# Nanobody substitutions at a strand-and-loop site on a tail fiber protein

A surface made of strands and short loops poses a mixed chemical problem. Its exposed backbone and polar side chains need hydrogen-bond partners once water is displaced, while the nonpolar side chains between them need a close fit. Here that surface belonged to a tail fiber protein, and the binder was a nanobody (VHH).

Target sequence: MTIFIIDGTNPIMDAVGDQPTERSITLQNKGLSDITEPFTQVLVQAGQKVTFTLIGDEAHKQLLDNLDQINGLKGNVLQIVPTEAEEPTVPASGL

Starting nanobody: EVQLVESGGGVVQPGGSLRLSCAASGFTFSDYAMHWVRQAPGKGPEWVSSINTLQIAILYADSVKGRFTISRDNSKNTLYLQMNSLRPEDTALYYCARTPPGVLPGEGMLGLLDYSSQGTLVTVSS

The predicted pose of the binder on its target:
Amino acid sequence: MTIFIIDGTNPIMDAVGDQPTERSITLQNKGLSDITEPFTQVLVQAGQKVTFTLIGDEAHKQLLDNLDQINGLKGNVLQIVPTEAEEPTVPASGL
Amino acid sequence: EVQLVESGGGVVQPGGSLRLSCAASGFTFSDYAMHWVRQAPGKGPEWVSSINTLQIAILYADSVKGRFTISRDNSKNTLYLQMNSLRPEDTALYYCARTPPGVLPGEGMLGLLDYSSQGTLVTVSS
């Protein structure tokens, strides 16, 4: 079972030890071909961005390692970029 | 052989909650990414959410972020969608779907479904 419910018995220790960290990750593929990240299984089509929620510190470390390997083979085409915020005064693609 | 059977639909007031379930059989559930798709009256299918095999990568359509929660229990071969703060525009036929391994974002996933369920109706009306 990989889903945890918030536990009220020791919230400080549970926040440190038992609750997985959630991260909003945006991957950008600047390459010419679709790339599937093999650990998360997230597909990023050529020239596109994908935003997803990644759960867990170990998953984050594994993702970063896989991105380094992919980019070593393909030439720095798959990058983590800032997740776009909803701001009415800027275009949606205001990197 | 491959079967996906959903349940939990019904009529609910705006602001209410429902929990959909999708029971899988005939394949190794834990090897596949799973998805929820909905189709509102008079519209085409709309991707709602996706979850990878290990529940470590989760994607939501912008229209449902913060209100819907996808989860799975691989020991029970079951996919779930917890729907909170429901709105009339959430009224749709909801079905679960499987893709070959890999989690596709958004509408691109709709072109890669190999099996889907028949759907359960969710009606949000006052």

All structures and outcomes below were computed, and none was tested at the bench. Numbering runs sequentially along each chain and follows no antibody scheme.

In the starting model, binder N52 hydrogen-bonded to the backbone of target T40, and binder T53 to target Q41. Binder residues 56 to 59 lay along the target strand carrying F52, T53 and I55. Each variant was made from, and compared with, the best design up to that point, called the parent.

## 1. I56→V

Binder I56 rested against target F39 and A59 and formed a backbone hydrogen bond with target I55. Shortening it to valine left computed binding essentially unchanged, and the parent was kept. V56 made the same contacts, which suggested that the extra carbon of isoleucine contributed little.

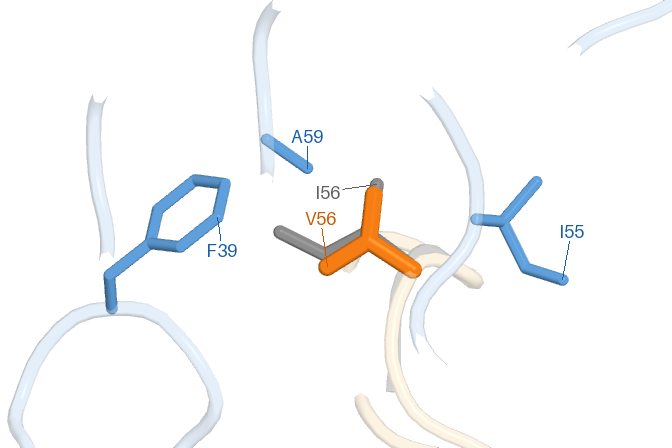
I56→V beside target F39, I55 and A59, with the old side chain in gray, the new one in orange and target residues in blue. Only one of the repeated predictions is pictured each time, with dashes for its possible hydrogen bonds; only those that persist from model to model count as bonds in the text.

## 2. Q55→G, I56→V, G102→V

Binder Q55 grazed target I55, binder G102 grazed target Q41, and I56 sat as described above. The three substitutions together were predicted to improve binding, and this variant became the parent.

G55 and V56 kept their predecessors' contacts, while V102 brushed target T36 as well as Q41. The binder shifted, and its T53 lost a hydrogen bond to Q41, though it was linked to that residue through its backbone. Since I56→V had been neutral alone, the gain probably came from glycine's flexibility at 55, the added nonpolar surface at 102, or both.

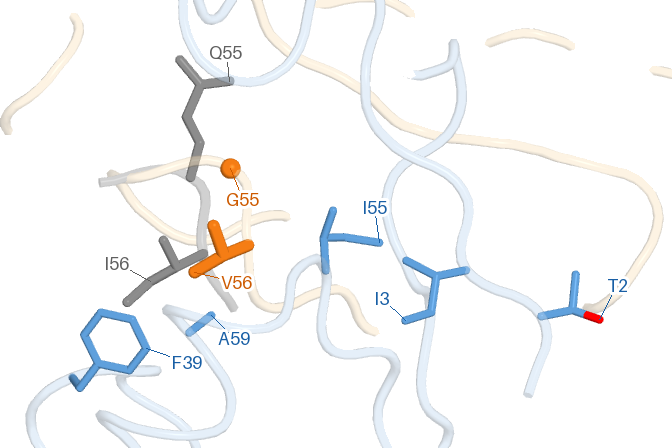
I56→V and Q55→G with target T2, I3, F39, I55 and A59.

## 3. A33→G, T53→V, A57→T

Binder A33 had no stable target contact, the backbone of binder T53 bonded to target Q41, and binder A57 lay against target T40 and F52. Computed binding went down sharply, and the variant was dropped. No reliable docking arrangement emerged. Removing the hydroxyl at 53 or adding one beside the target's phenyl ring may have been costly, but the effects could not be separated.

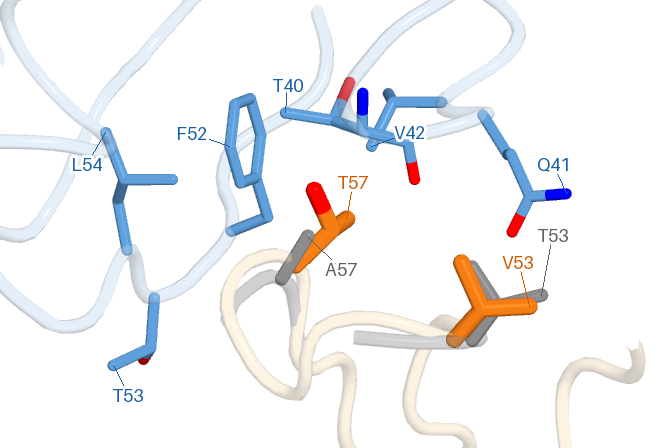
A57→T and T53→V overlaid on the parent's pose, near target T40, Q41 and F52.

## 4. T53→D, A57→D, G108→F

Aspartates replaced binder T53, next to target Q41, and binder A57, next to target T40 and F52. Phenylalanine replaced binder G108, which had no lasting contact. This variant was far inferior by the score and could not be placed on the target with confidence. Burying a carboxylate against F52 would be expensive, a plausible cause that was not tested alone.

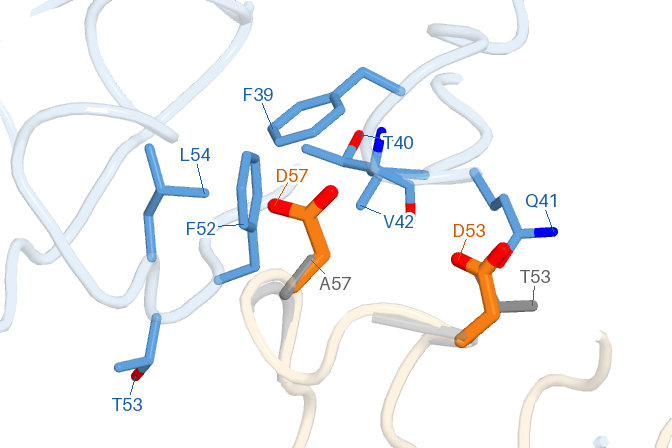
A57→D and T53→D overlaid on the parent's pose, near target T40, Q41 and F52.

## 5. N52→H

The side chain of binder N52 hydrogen-bonded to the backbone of target F39 and T40. Histidine here was predicted to impair binding severely, leaving no well-defined complex. As the only substitution, it accounted for the loss. The imidazole ring probably could not present its polar atoms to the loop in the way the compact amide did.

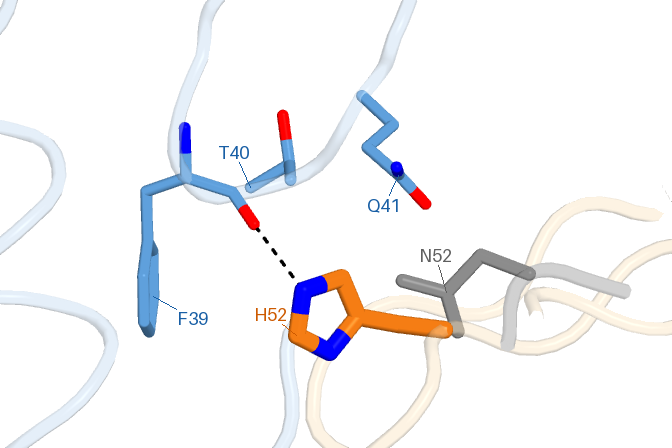
N52→H with target F39, T40 and Q41.

## 6. L59→Y, G106→Y

Binder L59 leaned on target F52, whereas binder G106 made no regular contact. With tyrosine at both positions, the variant was predicted to bind worse.

Y59 reached target V42 as well as F52, and Y106 found no steady partner. The binder moved, and its T53 regained a hydrogen bond to target Q41. These added contacts did not explain the decline.

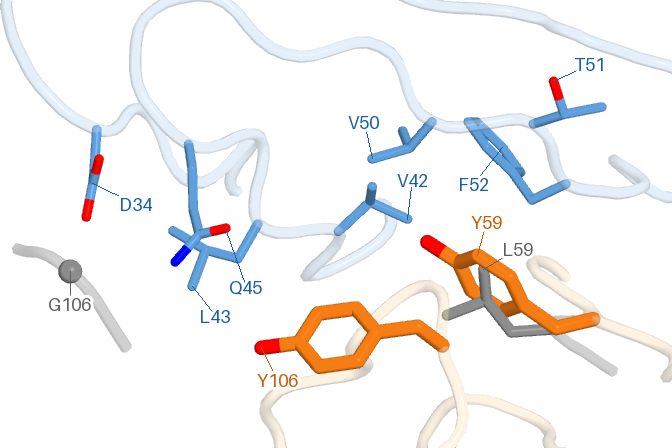
L59→Y and G106→Y with target residues including V42, L43, V50 and F52.

## 7. V56→Y, M109→I

Binder V56 sat against target F39 and A59 and paired with the backbone of target I55, while binder M109 had no consistent contact. The two substitutions were expected to hurt considerably, and the binder's placement became uncertain. Tyrosine may have been too large for a space that accepted valine and isoleucine, although an indirect effect of I109 remained possible.

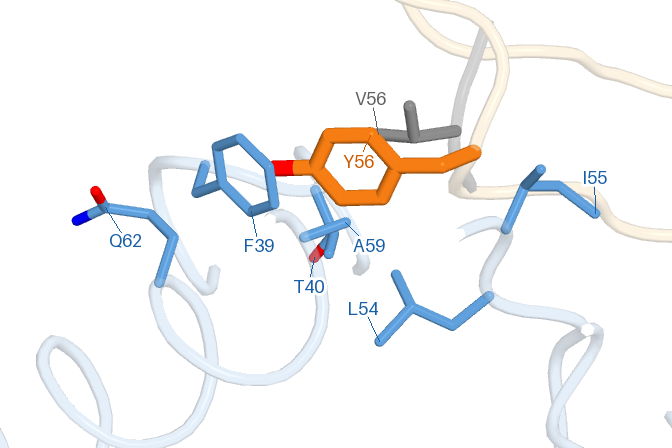
V56→Y overlaid on the parent's pose, near target F39, I55 and A59.

## 8. A33→D, E107→Q

Neither A33 nor E107 of the binder touched the target steadily. When they became aspartate and glutamine, computed binding went down. D33 only skimmed target Q41, and the backbone of Q107 hydrogen-bonded to target T36. One possible reason was that D33 brought a charge to the edge of the interface without a partner to repay its lost hydration.

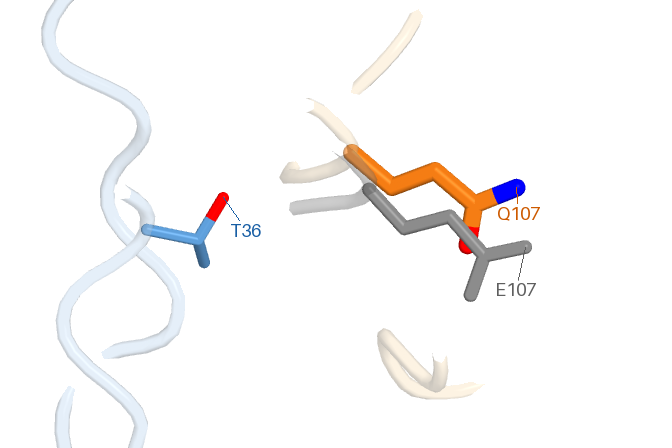
E107→Q with target T36.

## 9. A57→H, I58→N

Binder A57 contacted target T40 and F52. Its neighbour I58 paired with the backbone of target T53 and laid its side chain on target I55. The variant was predicted to bind much worse, with no dependable bound structure. Both substitutions put polar groups where nonpolar ones had packed, so either could have disturbed the strand pairing.

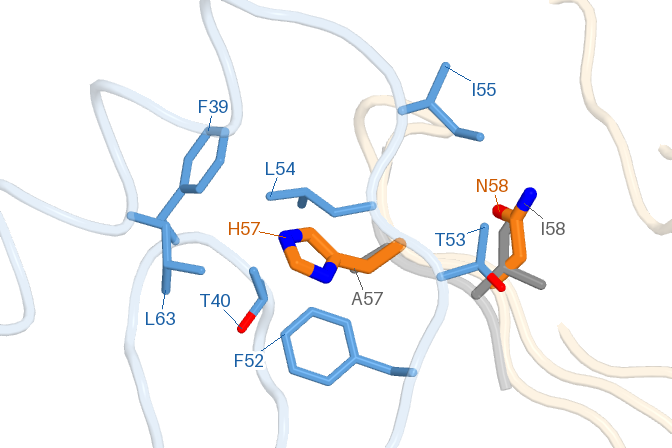
A57→H and I58→N overlaid on the parent's pose, near target T40, F52, T53 and I55.

## 10. N52→Y, V102→A

Binder N52 bonded to the target backbone at F39 and T40, and binder V102 lightly touched target T36 and Q41. The double substitution was inferior by the score.

In a shifted pose, Y52 lay on target Q41 and V42, and A102 grazed target L43. Binder T53 gained a hydrogen bond to Q41, and binder P101 settled against the same residue. The new packing apparently did not make up for the lost bonds to the loop, the smaller side chain at 102, or both.

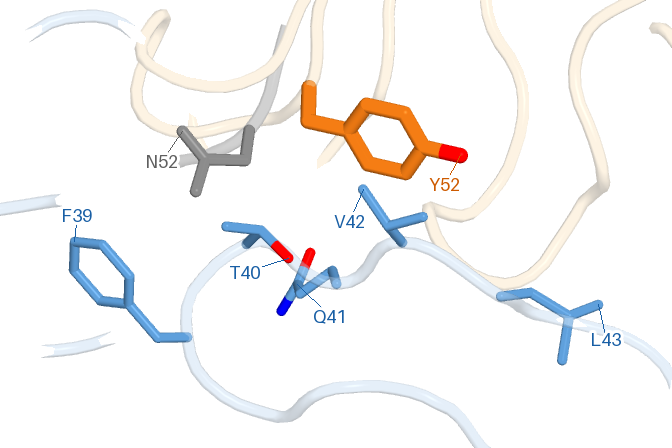
N52→Y with target residues F39 to L43.

## 11. I58→T

Binder I58 combined a backbone bond to target T53 with side-chain packing against target I55. Threonine alone sent computed binding steeply down, and no convincing complex formed. Threonine branches as isoleucine does but is shorter and polar, so the position appeared to need nonpolar bulk against I55.

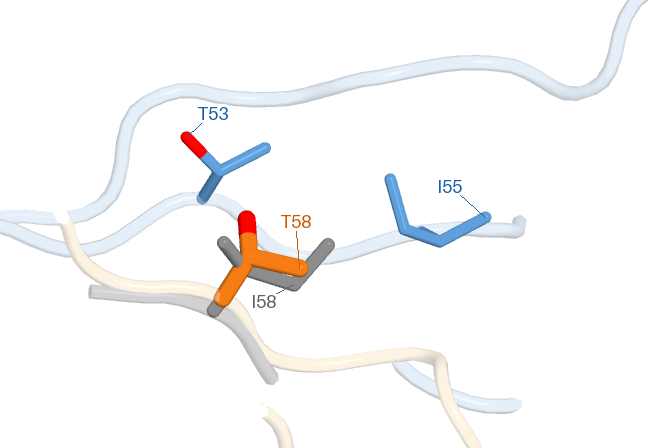
I58→T overlaid on the parent's pose, near target T53 and I55.

## 12. T53→S, A57→V

Binder T53 held target Q41 through a backbone hydrogen bond, and binder A57 offered a methyl group to target T40 and F52. Serine and valine were predicted to improve binding greatly, and both were carried forward in a new parent.

S53 kept the backbone bond and added a side-chain bond to Q41, while V57 still met T40 and F52. The binder repositioned so that its long third loop engaged: P101 packed against target Q41, and V103 paired with the Q41 backbone and contacted target V42. Valine may have filled its space more fully, and serine may have oriented its hydroxyl more freely, but neither was tested alone.

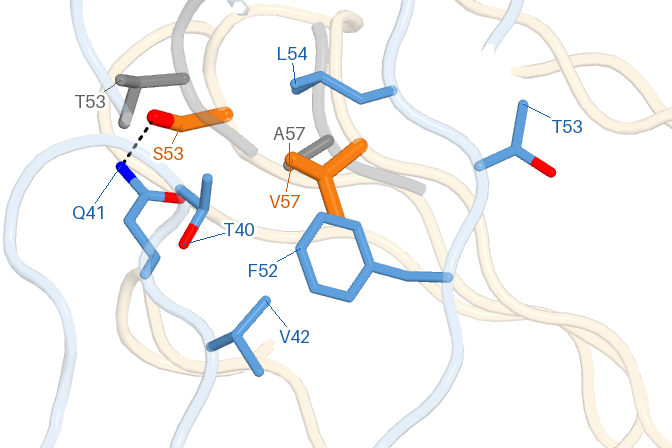
A57→V and T53→S with target residues including T40, Q41 and F52.

## 13. S53→Y, I58→T

Binder S53 bonded to target Q41 through backbone and side chain, and binder I58 lay along target T53 and I55. This variant was far inferior to the new parent by the score.

The pose changed, with Y53 resting on Q41 and bonding to the backbone of target F39 instead. T58 kept the strand pairing but no longer covered I55. Given variant 11, threonine probably explained at least part of the loss, leaving the share of tyrosine unclear.

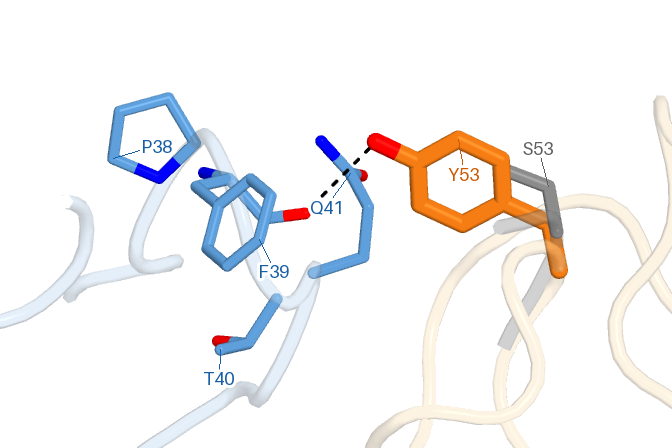
S53→Y with target P38, F39, T40 and Q41.

## 14. I58→L

The side chain of binder I58 touched target I55, beside its backbone bond to target T53. With leucine, computed binding went up, and the variant became the parent. L58 preserved those interactions and also packed against target T53. Leucine has the same size and nonpolar character but branches one carbon farther out, which likely let it span both residues.

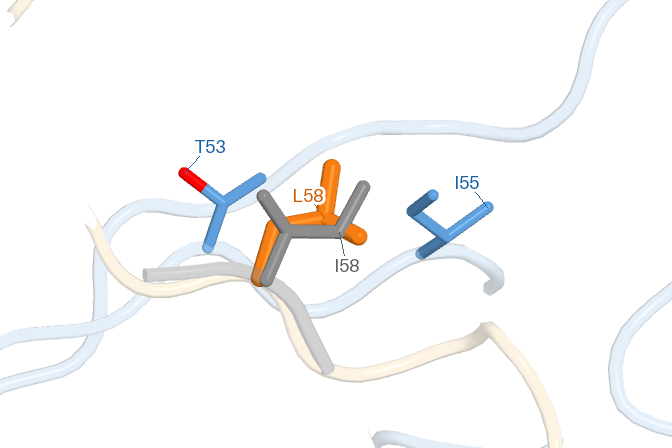
I58→L with target T53 and I55.

## 15. N52→G, L104→N

In this parent, binder N52 bonded to the backbone of target T40 and rested on Q41, while binder L104 covered target L43 and Q45. Replacing both was expected to hurt badly.

G52 made no stable contact, and N104 kept only L43. Binder S53 also lost its backbone bond to Q41, and binder L54 came away from target F39. This suggested that N52 helped position its neighbours, although the loss of nonpolar surface at 104 may also have mattered.

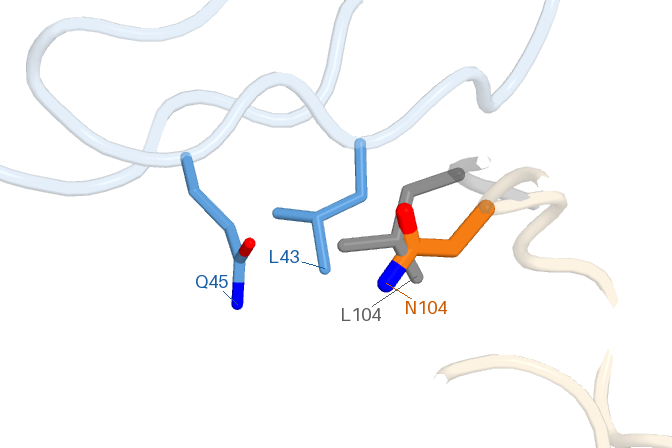
L104→N with target L43 and Q45.

## 16. V56→L, V103→W

Binder V56 paired with the backbone of target I55. Binder V103 did likewise with target Q41 and L43, and packed against V42. Enlarging both was predicted to impair binding strongly.

Both kept their backbone bonds. L56 added packing with target F39 and I55, and W103 bonded to the target T40 backbone and lay on Q41. As the binder moved, its V102 met target T36 and its P105 met V42, but N52 lost its hold on T40 and Q41, and S53 its backbone bond. The extra bulk seemed to gain contacts at the expense of this polar anchor.

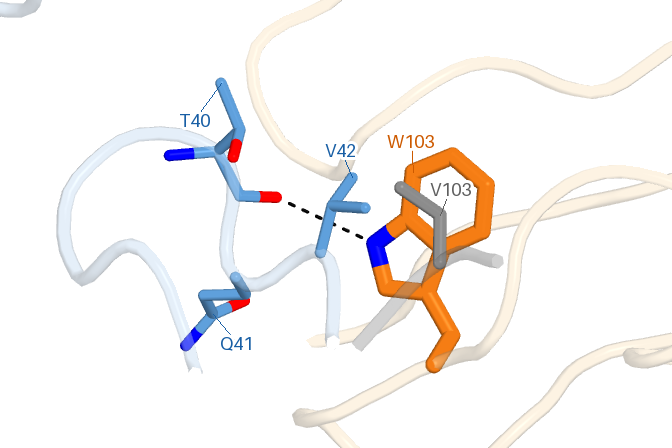
V103→W with target T40, Q41 and V42.

## 17. S53→H, L58→I, V103→H

Binder S53 bonded to target Q41, binder L58 spanned target T53 and I55, and binder V103 ran along target Q41 to L43. Computed binding went down by a wide margin.

In the altered pose, H53 merely brushed Q41, I58 stopped packing against target T53, and H103 touched L43 without backbone pairing. Binder N52 and L54 lost their contacts too. Reversing variant 14 probably cost something, and the histidines likely fitted poorly around Q41.

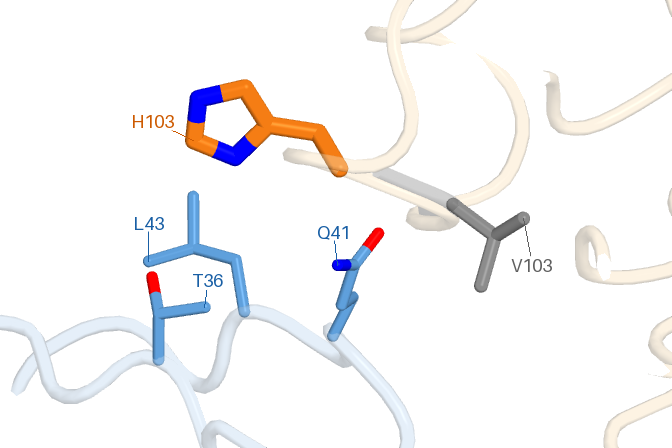
V103→H near target T36, Q41 and L43, with the parent overlaid on the variant's pose.

## 18. N52→Q, L58→T, V103→S

These binder residues met three parts of the target: N52 at T40 and Q41, L58 at T53 and I55, and V103 at Q41 to L43. The variant was predicted to bind far worse and had no trustworthy placement. Threonine at 58 had already been unfavourable alone, so the effects of the longer amide and the serine could not be judged.

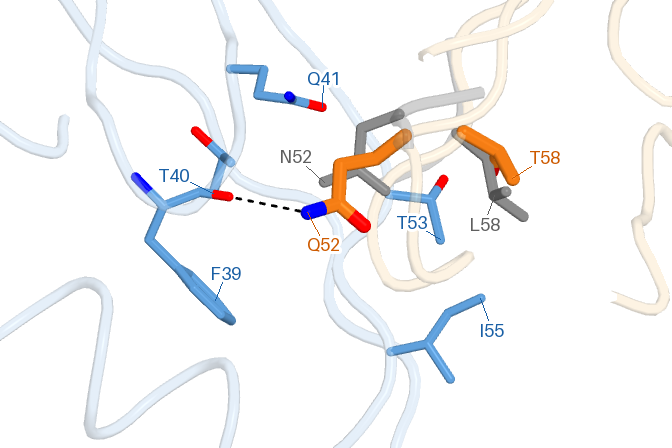
N52→Q and L58→T with target F39, T40, Q41, T53 and I55.

## 19. V102→A

Binder V102 sat against target L43 in the parent. Trimming it to alanine was enough to make the variant far inferior by the score, and the parent was retained. A102 lost L43 and only grazed target Q41, suggesting that valine's methyl groups supplied an important nonpolar contact.

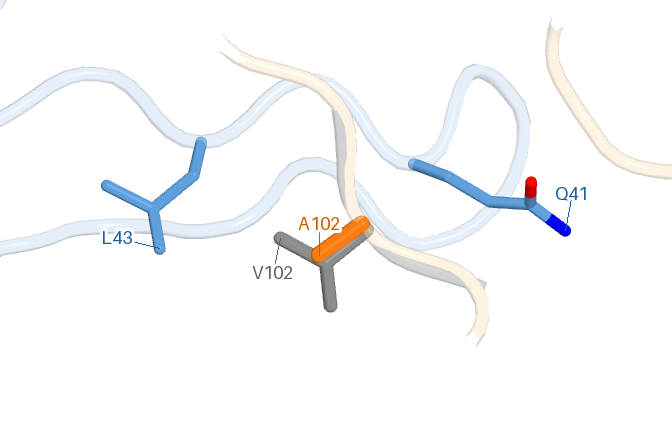
V102→A with target Q41 and L43.

## The resulting design

Variant 14 was the best overall and was predicted to bind far better than the start, with a confidently modelled interface. It carried T53→S, Q55→G, I56→V, A57→V, I58→L and G102→V.

Final sequence: EVQLVESGGGVVQPGGSLRLSCAASGFTFSDYAMHWVRQAPGKGPEWVSSINSLGVVLLYADSVKGRFTISRDNSKNTLYLQMNSLRPEDTALYYCARTPPVVLPGEGMLGLLDYSSQGTLVTVSS

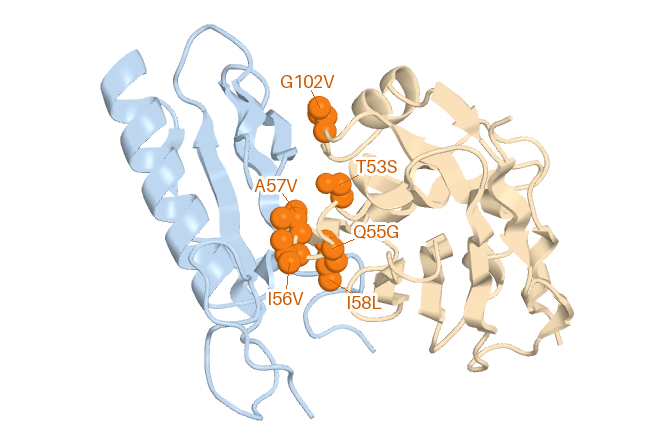
The final complex, with the target in pale blue, the binder in pale orange and side chains that differ from the start as orange spheres.

## What this target wants from a binder

The predictions favoured backbone pairing with two target strands, supported by medium-sized aliphatic side chains. On one strand, binder V56 and L58 paired with target I55 and T53, while binder V57 and L59 covered target F52. At binder position 58, leucine ranked above isoleucine, and threonine far below it. On the other strand, binder V103 paired with target Q41 and L43, flanked by V102 and L104 against L43. Binder P101 on target Q41 and P105 on target V50 extended this patch.

At the adjoining target loop, the predictions favoured compact polar residues: binder N52 for the backbone of target T40 and S53 for Q41, with L54 alongside on F39.

The clearest things to avoid, each isolated by a single substitution, were histidine at binder position 52, threonine at 58 and alanine at 102. Combined substitutions also argued, less firmly, against polar or charged residues at 57 and bulky rings at 53, 56 and 103. Variants that gained contacts through larger aromatic side chains still ranked lower, often while losing hydrogen bonds around target T40 and Q41.